A binder for this bacterial CENP-V/GFA domain-containing protein faces a mixed surface. Glycine-rich loops offer backbone but few side chains to grip, greasy methionines lie near charged residues, and strands run alongside. The problem is to cover the nonpolar patches without stranding polar groups that would rather be in water.

The target sequence is: MMTGGCLCGAVRYEVAADPVYTGHCHCRSCQRSSGAGHSTYVGVPLAALTVRGETRAYAQAGGSGLQALRHFCPACGSQLFGTAEMDPQMATLYAGSLDDPSVIRPDAAINVRSRQPWDRVEGGLPEFEGMPPGA

The starting design, a helical minibinder of 78 residues, is: GVVERMARMSDAELVEAVRPYMKRGTDAVAALIREVLKSDLNNNSRQFMRIYTAMKTVQEQEGLMTPVQIDDLFQPFI

Predicted starting complex, target first:
Amino acid sequence: MMTGGCLCGAVRYEVAADPVYTGHCHCRSCQRSSGAGHSTYVGVPLAALTVRGETRAYAQAGGSGLQALRHFCPACGSQLFGTAEMDPQMATLYAGSLDDPSVIRPDAAINVRSRQPWDRVEGGLPEFEGMPPGA
Amino acid sequence: GVVERMARMSDAELVEAVRPYMKRGTDAVAALIREVLKSDLNNNSRQFMRIYTAMKTVQEQEGLMTPVQIDDLFQPFI
Repeated sequence: MMTGGCLCGAVRYEVAADPVYTGHCHCRSCQRSSGAGHSTYVGVPLAALTVRGETRAYAQAGGSGLQALRHFCPACGSQLFGTAEMDPQMATLYAGSLDDPSVIRPDAAINVRSRQPWDRVEGGLPEFEGMPPGA
Repeated sequence: GVVERMARMSDAELVEAVRPYMKRGTDAVAALIREVLKSDLNNNSRQFMRIYTAMKTVQEQEGLMTPVQIDDLFQPFI
């Protein structure tokens, strides 16, 4: 069971499932939302995610008009997880919000077209200029 | 519907099926994406990624739409 929360402790979460997918996203939205060169994400079933405390969400629409929500702690600003209309059964945890992020095994780097030249991550991962291919 | 037929296609057939949408442009592709959402909520992520991959193949082979246009249409999950 993975656990996590915000910097100030007002928001806590638990996940009763193993990660479905993990990786690093270098898109400009992830850079702006995190304040870093990428977001390290952990996909889990939304039904397995239990949240205690108040979150607020920022809604962003992509080019298709479908919305994604970035959920954060309104007391300290910590970014915690995302949800999206395109994949409504999943939540995407931001790995930095985990209590023990060292258990995460990223298996891809995506949107590397937007990767900043100073942002170097673990070598040898499959890299995708945009989103990863399906099958 | 069209989305259900695409779900049964091979990867090669899917490349051929997405080309007309890409020729019509971003609005047609956006409409296709919304149809995927309507048709099968339990497997939408896999279907989205198969369509995305097919469109990247067409973009690389023929130059229809830019990589940025395609990526923007499929950028809601992070």

All structures and binding effects here are computed predictions, not experimental findings. Each mutant is made from, and compared with, the working design, meaning the best so far. Replacements are always in the binder.

## Asparagine 44 to proline

If we change asparagine 44 to proline, is the binder predicted to hold on any differently? Yes, it holds on better in the model. Neither residue, in helix 4, touches the target steadily, so the effect may be indirect, perhaps through proline's stiffer backbone. Elsewhere, binder Arg34 and Val68 gain contact with target Leu66 and Arg113, respectively, while some other packing is lost. This mutant becomes the working design.

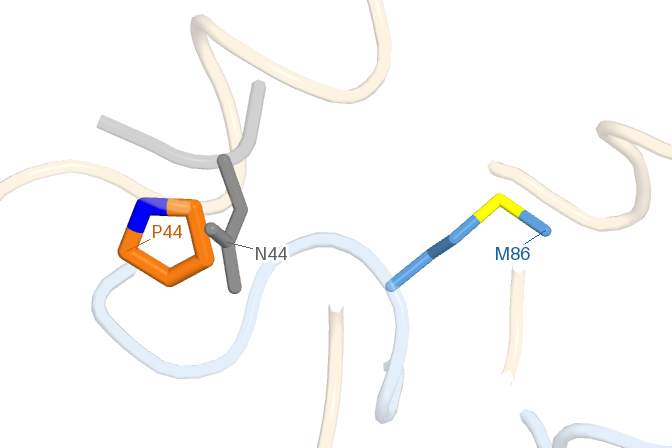
Asparagine 44 to proline near target Met86, with the old side chain gray, the new one orange and the target blue. Each close-up shows one of several predicted models, with close polar atoms joined by dashes; the discussion ignores those that don't recur across predictions.

## Tyrosine 52 to valine

Is tyrosine 52 to valine expected to make the binder stickier? No, it is predicted to be far less sticky. From helix 4, the tyrosine lies against target Met131 and hydrogen bonds to its backbone. Valine has neither the reach nor the hydroxyl, which may be why the mutant cannot be placed reliably.

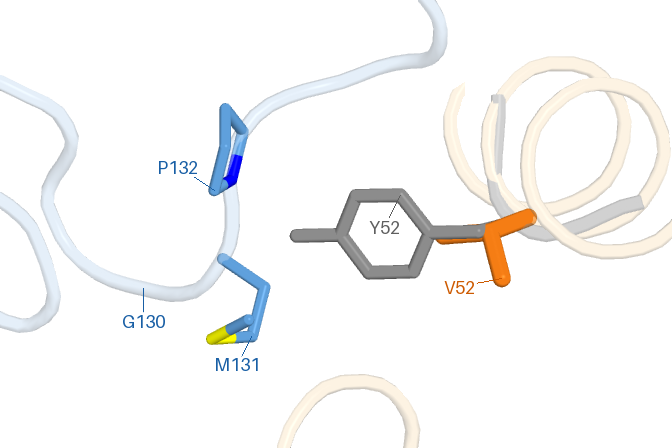
Tyrosine 52 to valine, with target Gly130, Met131 and Pro132.

## Positions 48 and 78

Assume we change phenylalanine 48 to tryptophan and isoleucine 78 to leucine. Is binding predicted to drop? Yes, it is. Tryptophan keeps the contact with target Met86 and adds a hydrogen bond to its backbone, but binder Ser45 loses its bond to target Asp87. At the binder's tip, isoleucine rests against target Cys25, Cys30, Tyr41 and Thr92, whereas leucine only grazes the surface. Either replacement could contribute.

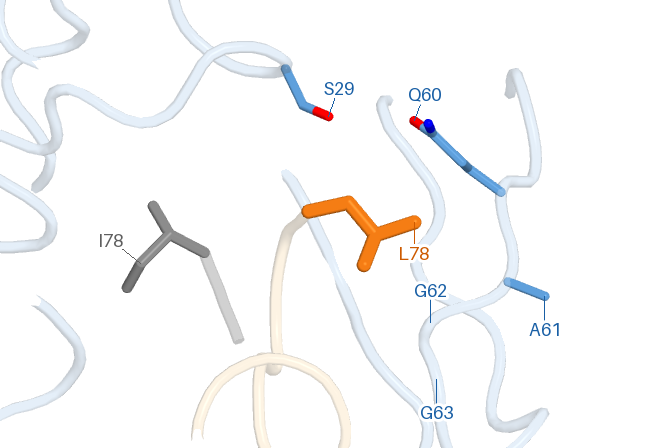
Isoleucine 78 to leucine near target Ser29 and Gln60 to Gly63, with the old binder laid onto the new pose.

## Phenylalanine 77 to tyrosine

Would phenylalanine 77 to tyrosine be preferred over the working design? No, the working design is predicted to bind better. In the binder's tail, phenylalanine just brushes target Ala84 and Thr92. Tyrosine packs more widely and hydrogen bonds to the backbone of target Gln67 and Met86. However, the binder shifts and its Ser45 loses the bond to target Asp87, so the local gains may come at a wider cost.

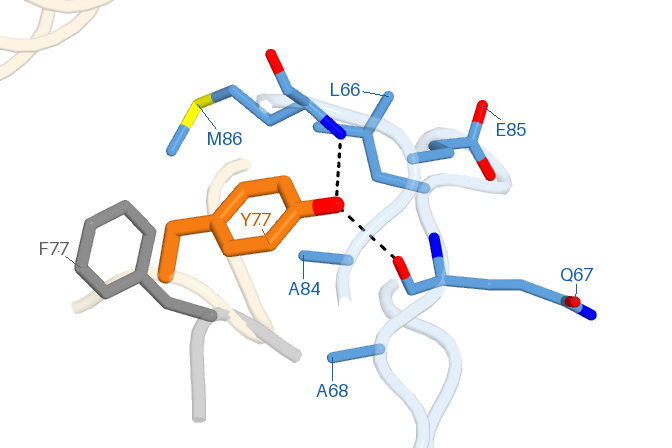
Phenylalanine 77 to tyrosine near target Gln67, Ala84 and Met86, with the old binder laid onto the new pose.

## Phenylalanine 74 to aspartate

Is the predicted effect of phenylalanine 74 to aspartate on affinity positive, negative or null? Strongly negative. The ring, on helix 5, touches target Met86 and Met131, and with aspartate no convincing complex forms. Burying a charge against two methionines is probably too costly.

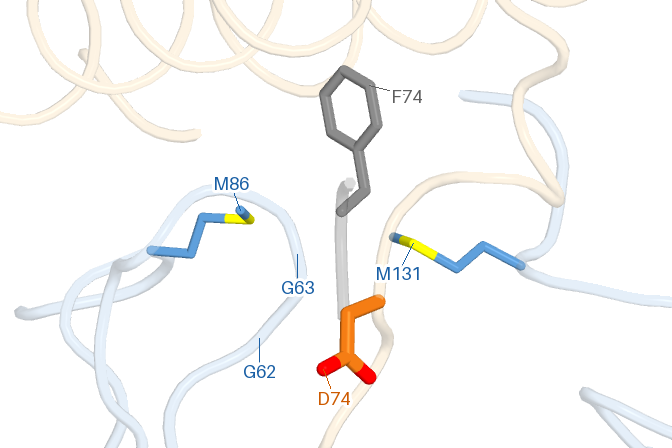
Phenylalanine 74 to aspartate, overlaid on the earlier pose near target Met86 and Met131.

## Positions 33 and 78

If we change isoleucine 33 to leucine and isoleucine 78 to valine, does the modelled grip change? Yes, it is predicted to be far better. Either residue at binder position 33 touches target Ser64. The smaller Val78 leaves isoleucine's spot, settles against target Ala68, Arg70, Gly82 and Thr83, and hydrogen bonds through its backbone to target Thr92 and Tyr94. That suggests a better-seated tail, though neither replacement is tested alone. Both are carried forward.

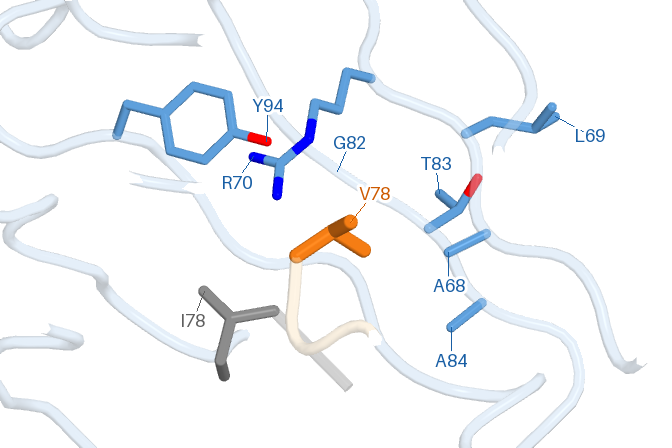
Isoleucine 78 to valine, with target Ala68, Arg70, Gly82, Thr83 and Tyr94.

## Phenylalanine 74 to asparagine

Is phenylalanine 74 to asparagine expected to give a stickier binder? No, the prediction is much less sticky. The ring that covers target Met86 is gone, and no dependable pose remains. Since asparagine is neutral, aspartate's charge is probably not the whole story: both remove a large nonpolar surface.

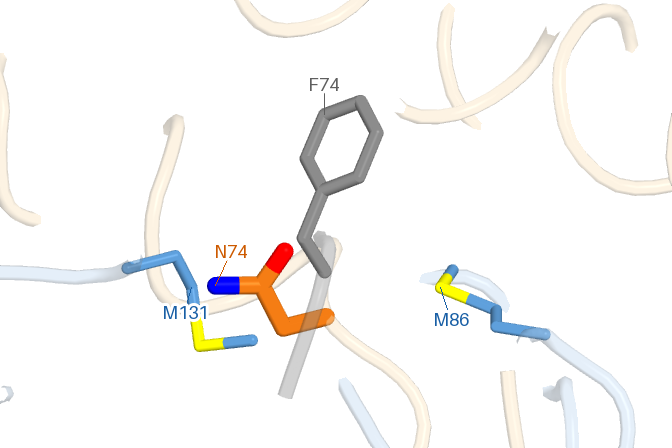
Phenylalanine 74 to asparagine, overlaid on the earlier pose beside target Met86 and Met131.

## Positions 53 and 72

Suppose we change threonine 53 to valine and aspartate 72 to histidine. Is binding predicted to fall? Yes, steeply. Binder Thr53 hydrogen bonds to the backbone of target Gly134, which a valine side chain cannot do. Binder Asp72 pairs backbone to backbone with target Gly63, which histidine could in principle preserve. The mutant's placement is uncertain, and the two effects cannot be separated.

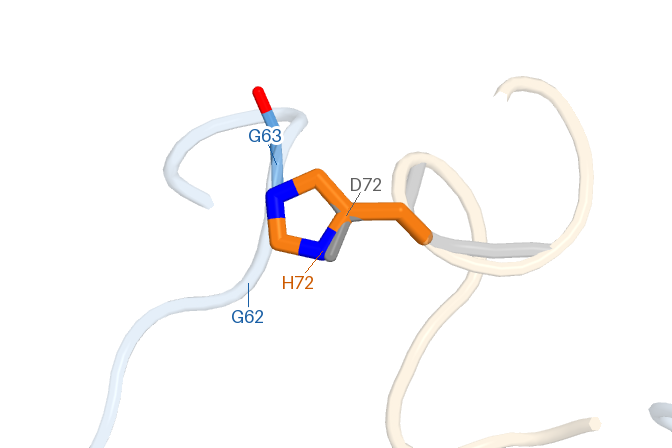
Aspartate 72 to histidine, overlaid on the earlier pose beside target Gly62 and Gly63.

## Aspartate 71 to serine

Would the model prefer aspartate 71 to serine for engaging the target? No, the working design is predicted to bind far better. The aspartate, on helix 5, forms a salt bridge with target Arg113. Short, uncharged serine hardly reaches that arginine, and binder Val68 and Phe77 lose contacts too, suggesting that the bridge helps position this end of the binder.

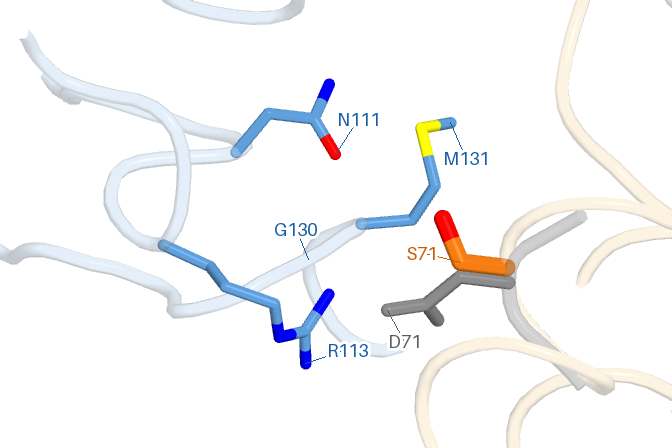
Aspartate 71 to serine, with target Asn111 and Arg113.

## Leucine 73 to asparagine

Does leucine 73 to asparagine have a positive, negative or null effect on computed affinity? A large negative one. The leucine, also on helix 5, leans on target Ser64 while its backbone hydrogen bonds to that residue. Asparagine is similar in size but polar, and yields no trustworthy complex, so nonpolar character may matter here.

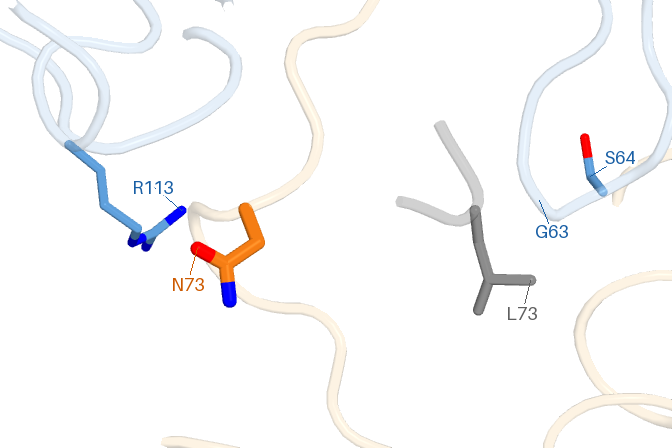
Leucine 73 to asparagine, overlaid on the earlier pose near target Gly63, Ser64 and Arg113.

## Leucine 73 to arginine

With leucine 73 to arginine, does the binder hold on any differently? Yes, it is predicted to lose much of its hold. Arginine is long and charged, and again no clear pose emerges. Leucine may help seat the backbone against target Ser64 in a way that neither polar residue can.

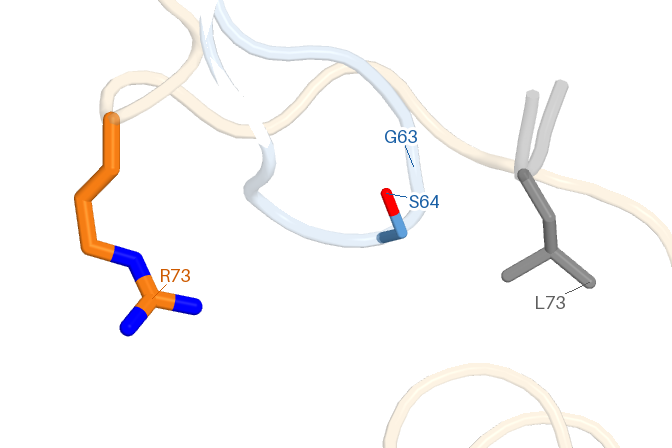
Leucine 73 to arginine, overlaid on the earlier pose beside target Gly63 and Ser64.

## Positions 23 and 46

Are lysine 23 to arginine and arginine 46 to valine together likely to make the binder stickier? No, it is predicted to be less sticky. Binder position 23 has no lasting target contact either way, and valine gives up only a glancing touch on target Ala135. The tail's contacts rearrange, but nothing clearly explains the loss.

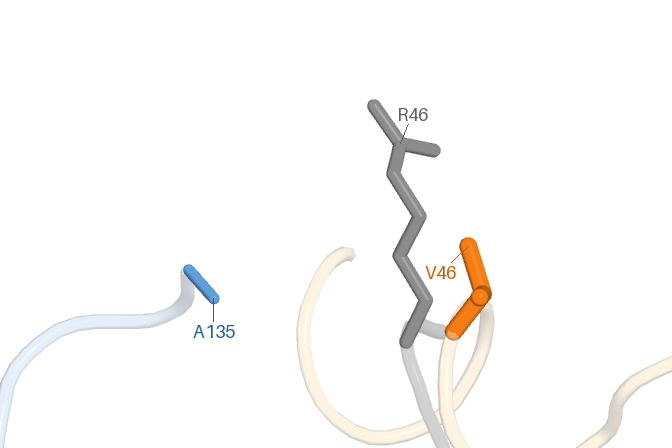
Arginine 46 to valine, with target Ala135.

## Leucine 37 to alanine

Assume we change leucine 37 to alanine. Is binding predicted to drop? No, it is predicted to rise. From helix 3, leucine touches target Leu66 and Glu85, while alanine touches only Leu66. Binder Leu73 also stops packing against target Ser64. Less greasy bulk beside a charge may help, as may alanine's liking for helices, but the contacts alone do not explain the gain. Ala37 joins the working design.

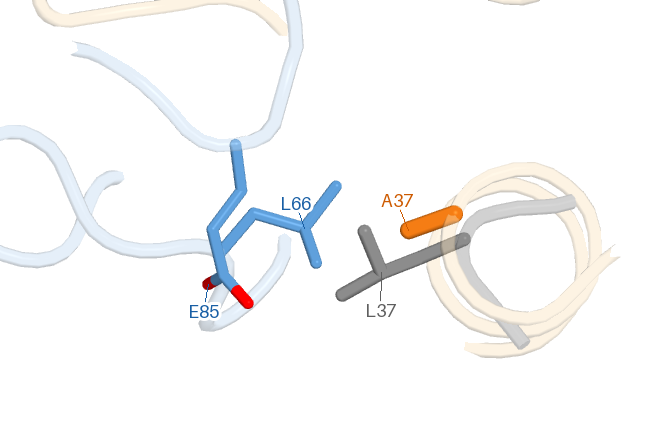
Leucine 37 to alanine, with target Leu66 and Glu85.

## Serine 45 to glutamate

Would serine 45 to glutamate be favored over the working design? No, its predicted binding is far weaker. The serine, on helix 4, hydrogen bonds to target Asp87 and the backbone of target Met86. Glutamate loses both bonds and puts a negative charge beside Asp87, which probably repels it.

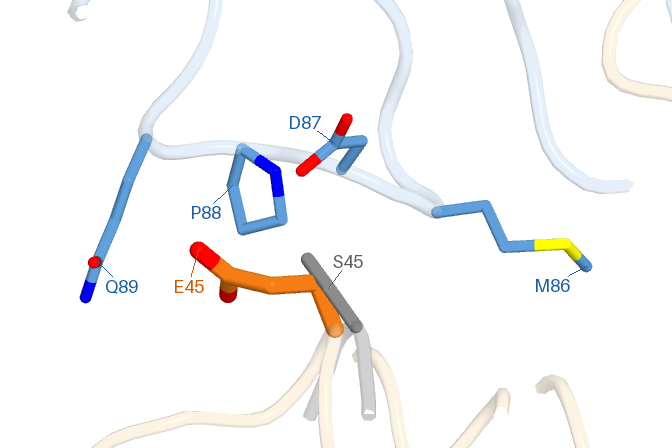
Serine 45 to glutamate, with target Met86 through Gln89.

## Positions 34 and 71

Is the combined effect of arginine 34 to histidine and aspartate 71 to tyrosine positive, negative or null for predicted affinity? Sharply negative. Binder Arg34 hydrogen bonds to the backbone of target Ser64 and lies against target Leu66, a span histidine may not manage. Tyrosine cannot keep the salt bridge to target Arg113. The mutant has no reliable pose, and either loss could be responsible.

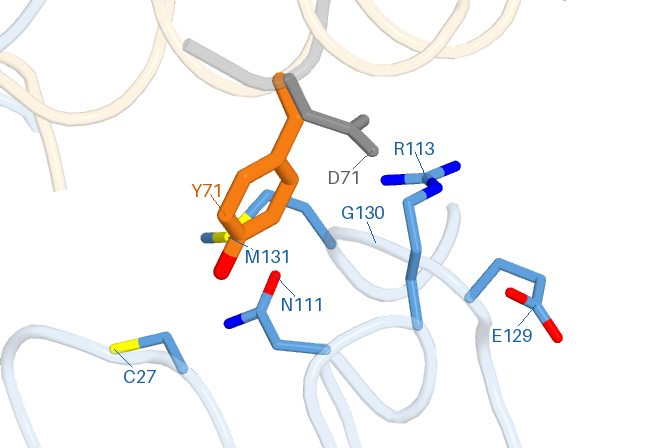
Aspartate 71 to tyrosine, overlaid on the earlier pose near target Asn111, Arg113 and Met131.

## Aspartate 71 to asparagine

If we change aspartate 71 to asparagine, does the binder's hold change? Yes, it is predicted to loosen. Asparagine keeps aspartate's shape but trades the bridge with target Arg113 for faint contacts with target Asn111, Gly130 and Met131. Together with the serine mutant, this points to the charge as the useful feature.

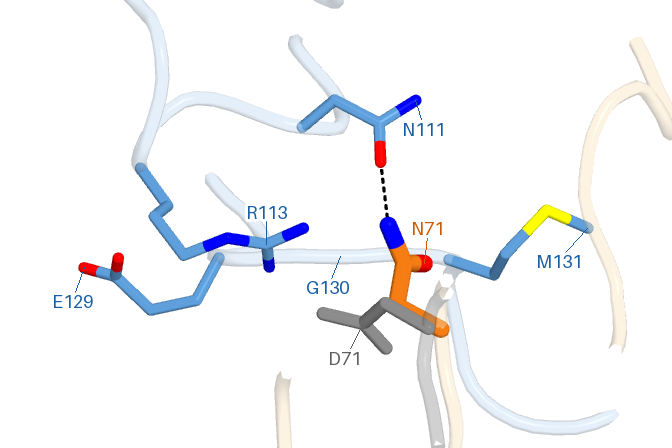
Aspartate 71 to asparagine, with target Asn111, Arg113, Gly130 and Met131.

## Phenylalanine 48 to tryptophan

Is phenylalanine 48 to tryptophan, on its own, expected to add stickiness? No, the modelled mutant is less sticky. Phenylalanine sits against target Leu66 and Met86. The larger ring leaves Leu66, reaches target Met131 and hydrogen bonds to target Asp87. As in the earlier double mutant, binder Ser45 loses its bond to Asp87, suggesting that tryptophan crowds it out.

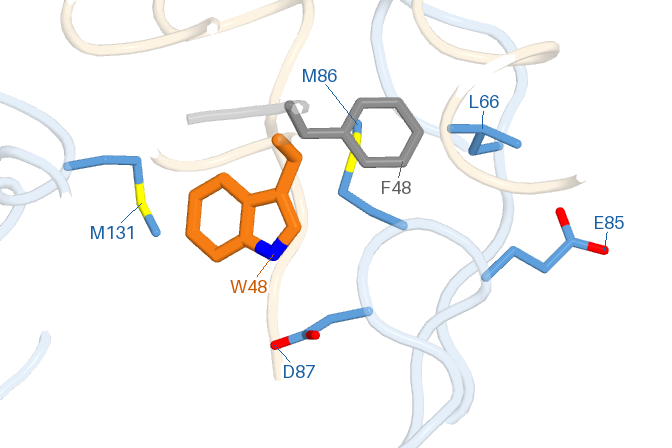
Phenylalanine 48 to tryptophan, with target Leu66, Met86, Asp87 and Met131.

## Methionine 49 to arginine

Suppose we change methionine 49 to arginine. Is binding predicted to drop? No, it is predicted to stay about level. Both long, flexible side chains reach from helix 4 to target Gly134, and the charge finds no evident partner. The working design keeps methionine.

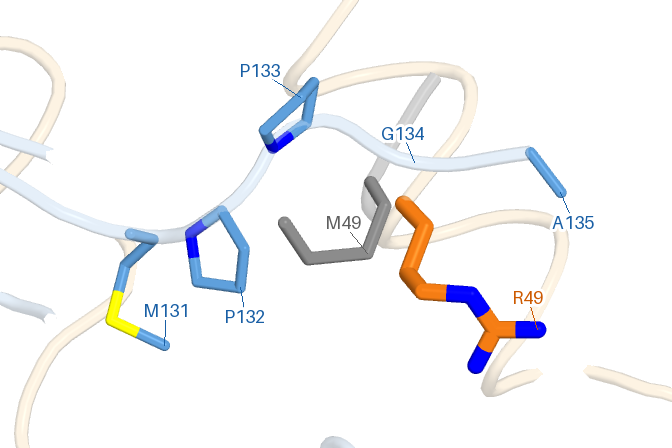
Methionine 49 to arginine, with target Met131 through Ala135.

## What this target wants

The best design overall carries isoleucine 33 to leucine, leucine 37 to alanine, asparagine 44 to proline and isoleucine 78 to valine. It is predicted to bind far better than the start, with a confidently modelled interface.

Its sequence is: GVVERMARMSDAELVEAVRPYMKRGTDAVAALLREVAKSDLNNPSRQFMRIYTAMKTVQEQEGLMTPVQIDDLFQPFV

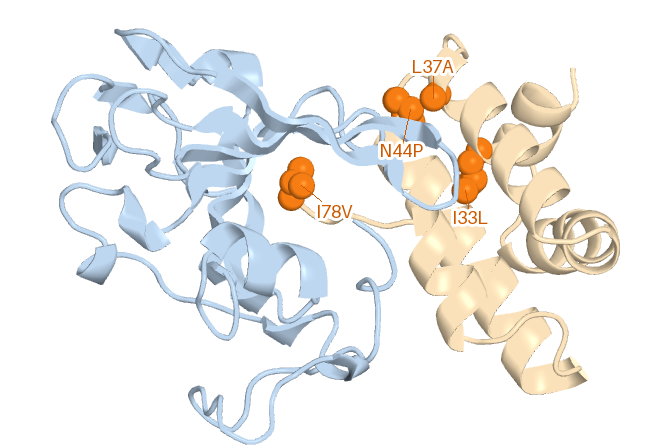
The whole complex, with the target pale blue, the binder pale orange and side chains that differ from the start as orange spheres.

The predictions favor aromatic rings against the target's methionines: binder Phe48 and Phe74 on target Met86, and binder Tyr52 on target Met131. Around these, they favor a small hydrogen bond donor at binder position 45 facing target Asp87, a negative charge at 71 facing target Arg113, and nonpolar leucine at 73 beside target Ser64.

Elsewhere on the binder, they favor proline at 44, small alanine at 37, and a tail ending in Phe77 and Val78, the latter assessed only alongside Leu33. Position 49 tolerates methionine or arginine. They disfavor polar replacements at 73 and 74, loss of the ring at 52 or the charge at 71, an acid at 45, and larger rings at 48 or 77, which gain contacts of their own while others are lost.